A glutamate on a loop of the target, a Rap1a/Tai family immunity protein from Enterobacteriaceae, lay where the light-chain CDRs of the starting antibody Fv converged. Beside it, the heavy chain covered a largely helical surface.

Target sequence: MGRLILAALLSSITFSTCALTTGNDLYEHGKAYNSIFKQNQEANAISGTEAGMYSGYIMAVNDLAPFCLPEGVKMGQVYDVVFNYLDVHPEVRQKPAITLIAKAVHKAWPCK

Starting design: VH: QVQLQQSGPRLVRPSQTLSLTCAISGDSISKERYLWNWIRQSPSRGLEWLGYTHNNYNWLNDYAVSVKSRITVNPDTSRNQFTLQLNSVTPEDTALYYCARWISDRSKQYWGQGTLVTVSS VL: QSALTQPASVSGSPGQSITISCTGTSSDVGSGDSVSWYQQHPDKAPKVLLYYVSKRASGVSSRFSGSKSGNTASLTISGLQAEDQADYHCSSVDSDEKYVFGGGTKLTVL

The two are predicted to dock like this:
Amino acid sequence: MGRLILAALLSSITFSTCALTTGNDLYEHGKAYNSIFKQNQEANAISGTEAGMYSGYIMAVNDLAPFCLPEGVKMGQVYDVVFNYLDVHPEVRQKPAITLIAKAVHKAWPCK
Amino acid sequence: QVQLQQSGPRLVRPSQTLSLTCAISGDSISKERYLWNWIRQSPSRGLEWLGYTHNNYNWLNDYAVSVKSRITVNPDTSRNQFTLQLNSVTPEDTALYYCARWISDRSKQYWGQGTLVTVSS
Amino acid sequence: QSALTQPASVSGSPGQSITISCTGTSSDVGSGDSVSWYQQHPDKAPKVLLYYVSKRASGVSSRFSGSKSGNTASLTISGLQAEDQADYHCSSVDSDEKYVFGGGTKLTVL
């Protein structure tokens, strides 16, 4: 009895597939980031989490495949470059955020 | 009220460079939220996007594959304008040329009045 | 050759509904929701009607509607009026983020 009930409960538990972060997700996170850090709005638990997701995701992409940033470029500028790219290209936001970050940063600072 | 005013020659000889200017009034070319485009129109090909310039900490360009080896779009922030240069023109470059400010998902676009350019000897 | 295929012409009588098709590929019209529609009267610049497949630009009548299925987008004009007589162009963004247009459709109101 108990083993059959436990097996049925385990068979109904599915692991969520890891959905890729899209440009739409990143854009919403970037709006939260800009609200807090560029417009000095107070963070709450939701907006603070979204702002951290924005900057953390971009830093993680840089850690895995380092950007070719000239000396003196601050990460705040990278966050701005990525946001401005997403803002003017809404038609591509359904694509994976990693792809869009790489394209935006490469357009601004090509590797030589 | 934003206006885009075009200027430039209407006749260009084959192998020369076509140069057009788009002057902006009522807004700044330096705003980061806009694409500053050149589009042309001919009876045989209809509308054809040529390229844009975009201010994103640097002036970034993108061009249609068909012209990318011959085209340059340059901002001129001191005069609040941007230019099209198309090198090595042929009669197939004969068209009505437009400049435009847009983001395709926005409800508002501003287009210049159009400049008919003829390429012939 | 335009990147997107539109019929060369379409006609309708006042009060009728007409539909203009725009066929591309899975790399442009079929990829996301980048389709826009433009109206162009003679000697005028194109004016955006719809963007994002179905969203109406500011000040555009609800008689204009848009849809997409697979690689084909459609502009529908209901309650056709004389001032609707114009050229209509579709556009999309391809997989290389280049803007592409259809060849245009001349609408005649009978």

Binder residues are marked heavy or light and numbered sequentially along each chain; all others belong to the target. The structures and binding outcomes were computational estimates, and none was measured.

## Heavy R33→Y

With heavy R33→Y, the binder's predicted affinity fell below that of the start. The CDR-H1 arginine had formed a salt bridge with target D87, which a neutral tyrosine cannot replace. That loss was a plausible cause, although the variant could not be placed reliably on the target.

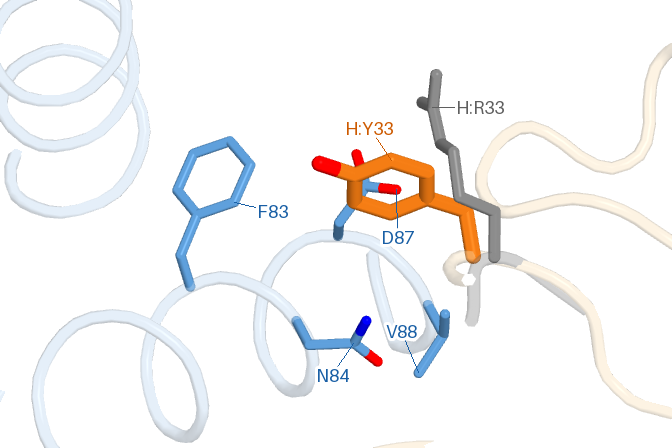
Heavy R33→Y, with the old side chain gray, the new one orange, and target F83, N84, D87 and V88 blue. Throughout, dashed lines are the polar contacts of just the one model drawn; the discussion ignores those that don't recur across predictions.

## Heavy R106→I

The binder with heavy R106→I was predicted to underperform the running best, still the starting design. This CDR-H3 arginine had made no consistent target contact, and the variant's pose was uncertain, so the contacts left the drop unexplained.

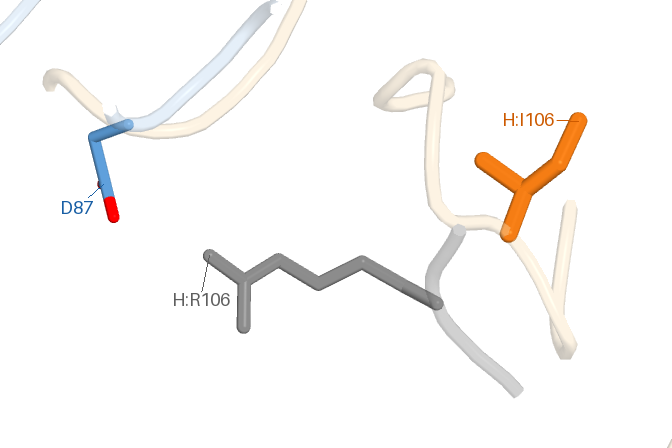
Heavy R106→I, shown with target D87.

## Heavy Y34→T

The heavy Y34→T variant was expected to bind far more strongly, and it became the running best. Either side chain at this CDR-H1 position only grazed target V88. Next door, however, heavy R33 gained packing against F83 and N84 and a hydrogen bond to N84, while the hydrogen bonds from heavy E32 to N84 and heavy Y52 to K107 disappeared. The benefit was probably indirect, with the smaller residue letting the loop settle differently against the helix.

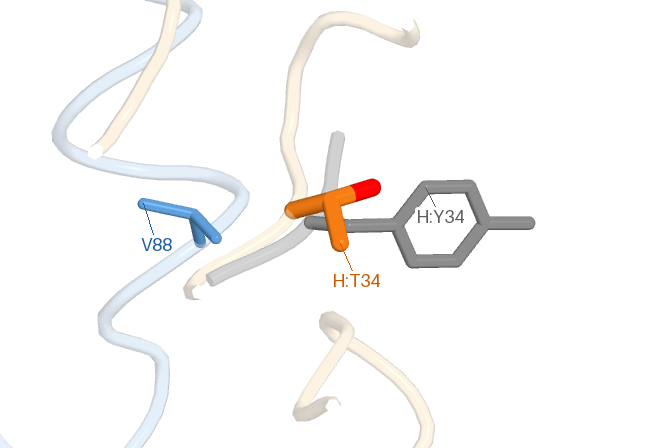
Heavy Y34→T beside target V88.

## Heavy L60→F

When the binder carried heavy L60→F, its computed affinity fell sharply. The CDR-H2 leucine had rested against target K107 and A108, whereas phenylalanine met D80, V81 and N84 in a shifted pose. Heavy H54 gained hydrogen bonds to N84 and D87, but heavy R33 lost its hold on F83 and N84. The rigid ring may have been too bulky for the original arrangement.

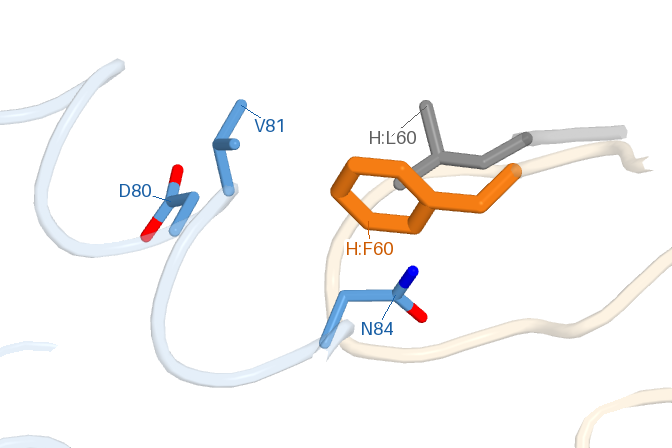
Heavy L60→F with target D80, V81 and N84, the old binder laid onto the new pose.

## Heavy N58→P

The binder with heavy N58→P trailed the running best by a wide margin in predicted binding. The asparagine had only brushed target A108, and no dependable pose emerged for the variant. Proline restricts the backbone and lacks an amide hydrogen, so it may have distorted CDR-H2.

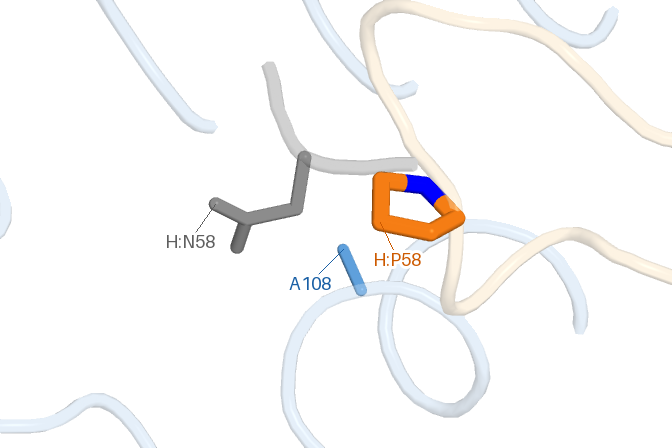
Heavy N58→P near target A108, the variant laid onto the earlier pose.

## Light S34→T

The light S34→T variant showed weaker modelled binding than the running best. Both side chains at this CDR-L1 position lay against target E91. Elsewhere, heavy N58 gained a hydrogen bond to the A108 backbone, but heavy N61 lost its bond to K107, light Y99 its bond to H89, and light V93 its packing with V92. The extra methyl group perhaps nudged the interface out of register.

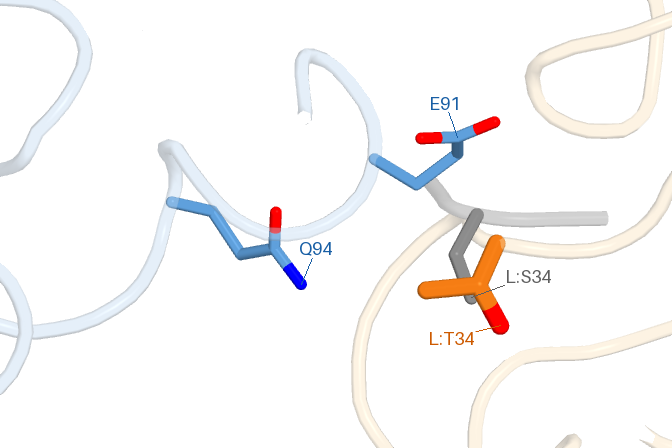
Light S34→T with target E91 and Q94.

## Heavy L35→N/N61→Q

With heavy L35→N/N61→Q, predicted affinity dropped steeply. Heavy L35 in CDR-H1 had packed against target V88 and H89, and the backbone of heavy N61 in CDR-H2 had hydrogen-bonded to K107. A polar amide would be a poor partner for valine, but the pose was unreliable and neither mutation was tested alone.

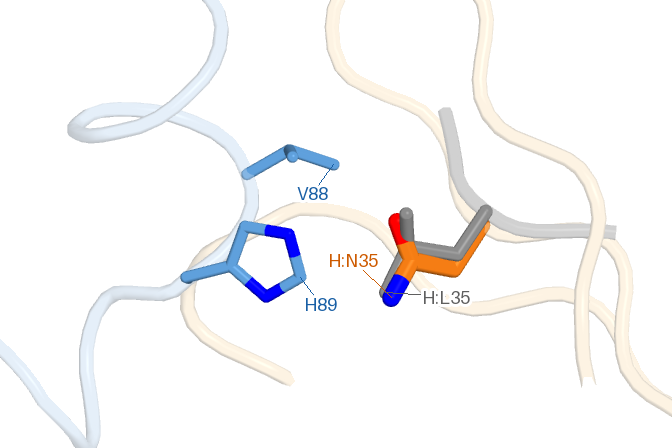
Heavy L35→N near target V88 and H89, the variant laid onto the earlier pose.

## Heavy R33→H/light S34→Y

The binder with heavy R33→H/light S34→Y was computed to fall far short of the running best. Histidine hydrogen-bonded to target D87 but lacked the arginine's contacts with F83 and N84, while tyrosine still lay against E91. The pose shifted, and heavy N56 lost its bond to the V81 backbone. Shorter reach at one position or added bulk at the other could have been responsible.

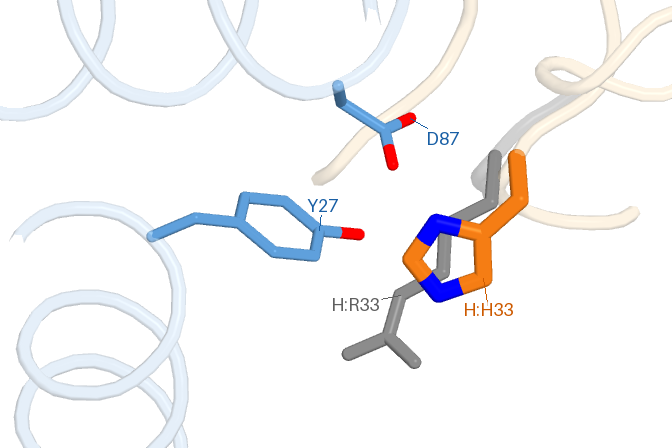
Heavy R33→H with target Y27 and D87, the old binder laid onto the new pose.

## Light Y52→T

The light Y52→T variant was expected to bind much more weakly than the running best. The CDR-L2 tyrosine had leaned on target P90, whereas threonine made no lasting contact, and other binder contacts with V92, K103 and K107 also vanished. Aromatic rings stack well against proline, and threonine was probably too short to substitute.

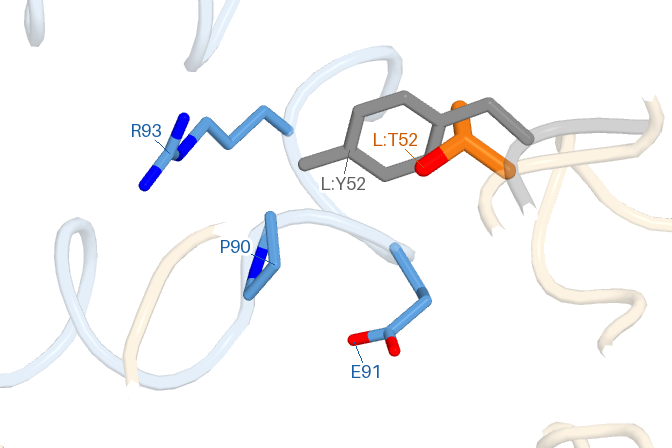
Light Y52→T with target P90, E91 and R93.

## Heavy L60→Q

When the binder carried heavy L60→Q, its predicted affinity rose, and the mutation joined heavy Y34→T in the running best. Glutamine kept the packing against target K107 but released A108, whose backbone gained a hydrogen bond from heavy N58. Heavy Y57 lost contact with Q77. A flexible, polar-tipped side chain may suit the lysine's surroundings better than either leucine or phenylalanine.

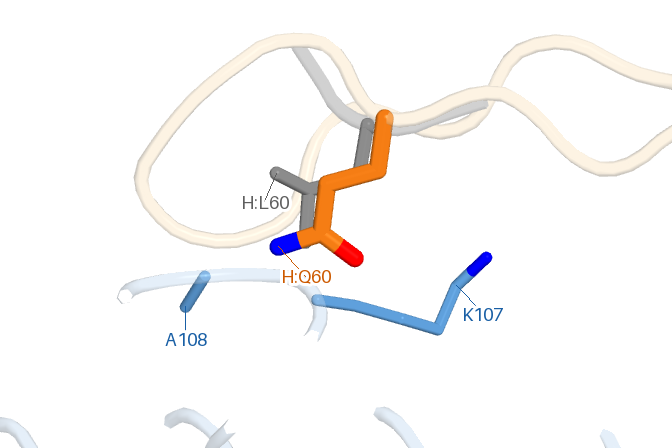
Heavy L60→Q beside target K107 and A108.

## Light D96→Y

The binder with light D96→Y roughly matched the running best in predicted binding, and the mutation was not kept. This CDR-L3 position hydrogen-bonded to target K103 through its backbone both before and after, which probably explained the tolerance. A backbone bond from light D94 to K95 was lost at little apparent cost.

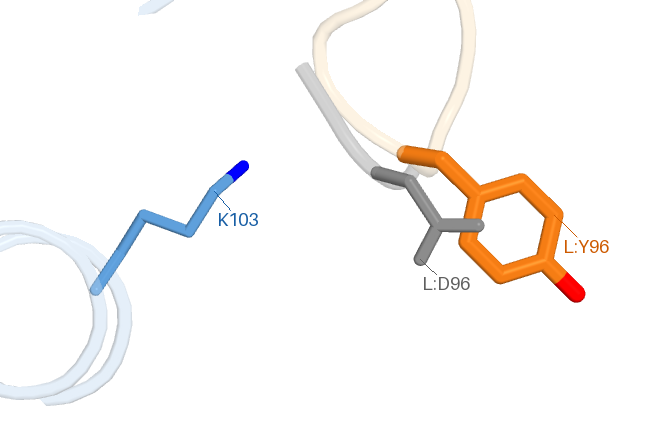
Light D96→Y beside target K103.

## Heavy N56→S

The heavy N56→S variant showed far weaker computed binding than the running best. The CDR-H2 asparagine had packed against target V81 and hydrogen-bonded to both its backbone and N84. Serine, though polar, was probably too short to bridge these partners, but there was no trustworthy pose to confirm this.

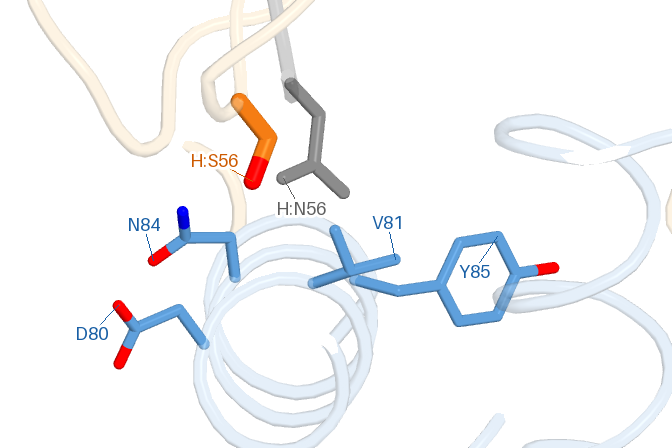
Heavy N56→S near target D80, V81, N84 and Y85, the variant laid onto the earlier pose.

## Heavy Y57→I/N58→W

With heavy Y57→I/N58→W, modelled affinity fell a long way. In CDR-H2, the tyrosine had covered target V81 and W109, and the asparagine had bonded to the A108 backbone. Removing one ring or crowding in another might have done the damage; the variant's placement was too uncertain to tell.

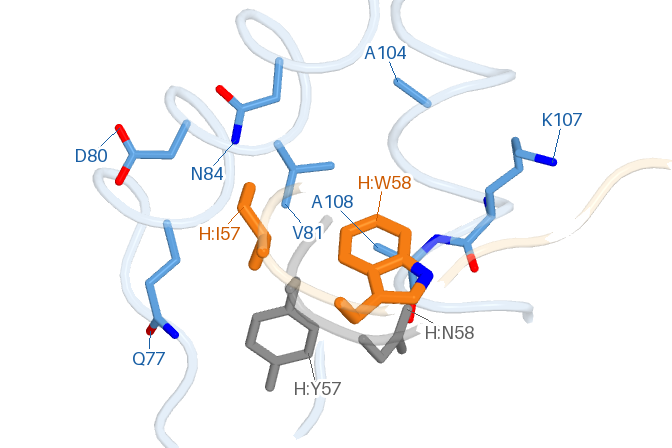
Heavy Y57→I/N58→W near target D80, V81, K107 and A108, the variant laid onto the earlier pose.

## Heavy Y57→V/S104→V

The binder with heavy Y57→V/S104→V was predicted to underperform the running best severely. Heavy V57 touched target D80 and V81 but missed W109. In CDR-H3, heavy V104 packed against D87 and V88 without the serine's hydrogen bonds to R93 and the D87 backbone. Heavy R33 also traded its F83 and N84 contacts for a salt bridge with D87. The missing ring, the missing hydroxyl or both could have mattered.

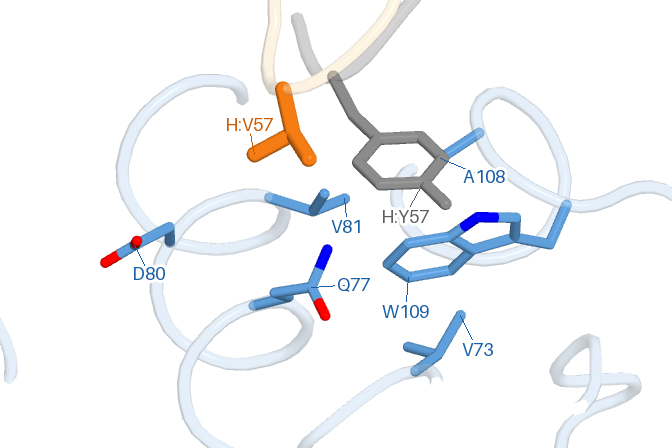
Heavy Y57→V with target Q77, D80, V81 and W109.

## Heavy E32→T/light E97→W

The heavy E32→T/light E97→W variant was expected to bind more strongly, and it replaced the running best. Heavy position 32 in CDR-H1 only skimmed target N84 either way. In CDR-L3, the glutamate had touched V92 and formed a salt bridge with K103, whereas tryptophan spread across Y85, V92, K95, T99, L100 and K103. Covering these nonpolar groups and lysine stems plausibly outweighed losing the salt bridge and nearby backbone hydrogen bonds, although neither mutation was isolated.

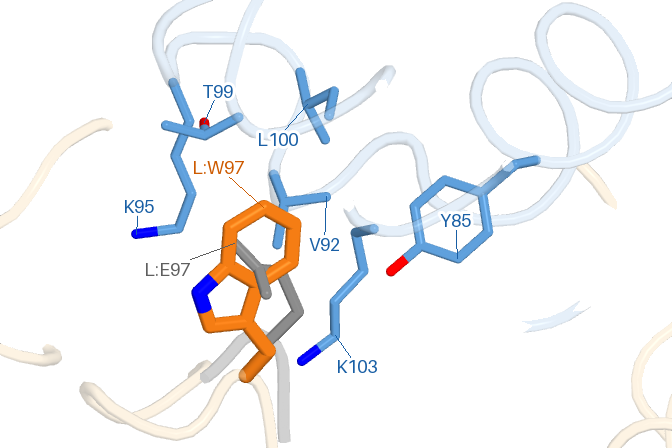
Light E97→W among target Y85, V92, K95, T99, L100 and K103.

## What this target wants

The best design overall carried heavy E32→T/Y34→T/L60→Q and light E97→W. It had a confidently modelled interface and was predicted to bind far better than the start.

Final design: VH: QVQLQQSGPRLVRPSQTLSLTCAISGDSISKTRTLWNWIRQSPSRGLEWLGYTHNNYNWQNDYAVSVKSRITVNPDTSRNQFTLQLNSVTPEDTALYYCARWISDRSKQYWGQGTLVTVSS VL: QSALTQPASVSGSPGQSITISCTGTSSDVGSGDSVSWYQQHPDKAPKVLLYYVSKRASGVSSRFSGSKSGNTASLTISGLQAEDQADYHCSSVDSDWKYVFGGGTKLTVL

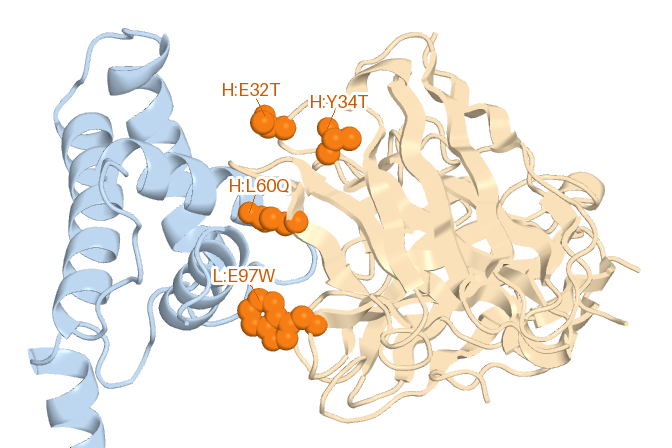
The final complex, with the target pale blue, the binder pale orange and the side chains changed from the start as orange spheres.

Along the target's helices, the predictions favored a long arginine at heavy 33 across F83, N84 and D87, and an asparagine at heavy 56 bridging V81 and N84. They also preferred a small threonine at heavy 34 and a flexible glutamine at heavy 60 beside K107. At the target's loop, they favored an aromatic ring at light 52 against P90 and a small serine at light 34 beside E91.

Paired mutations gave more tentative support to leucine at heavy 35, tyrosine at heavy 57, a hydrogen-bonding serine at heavy 104 and a broad tryptophan at light 97. The predictions argued against proline at heavy 58, phenylalanine at heavy 60, and isoleucine in place of heavy R106, which formed a salt bridge with target E91 in the final model.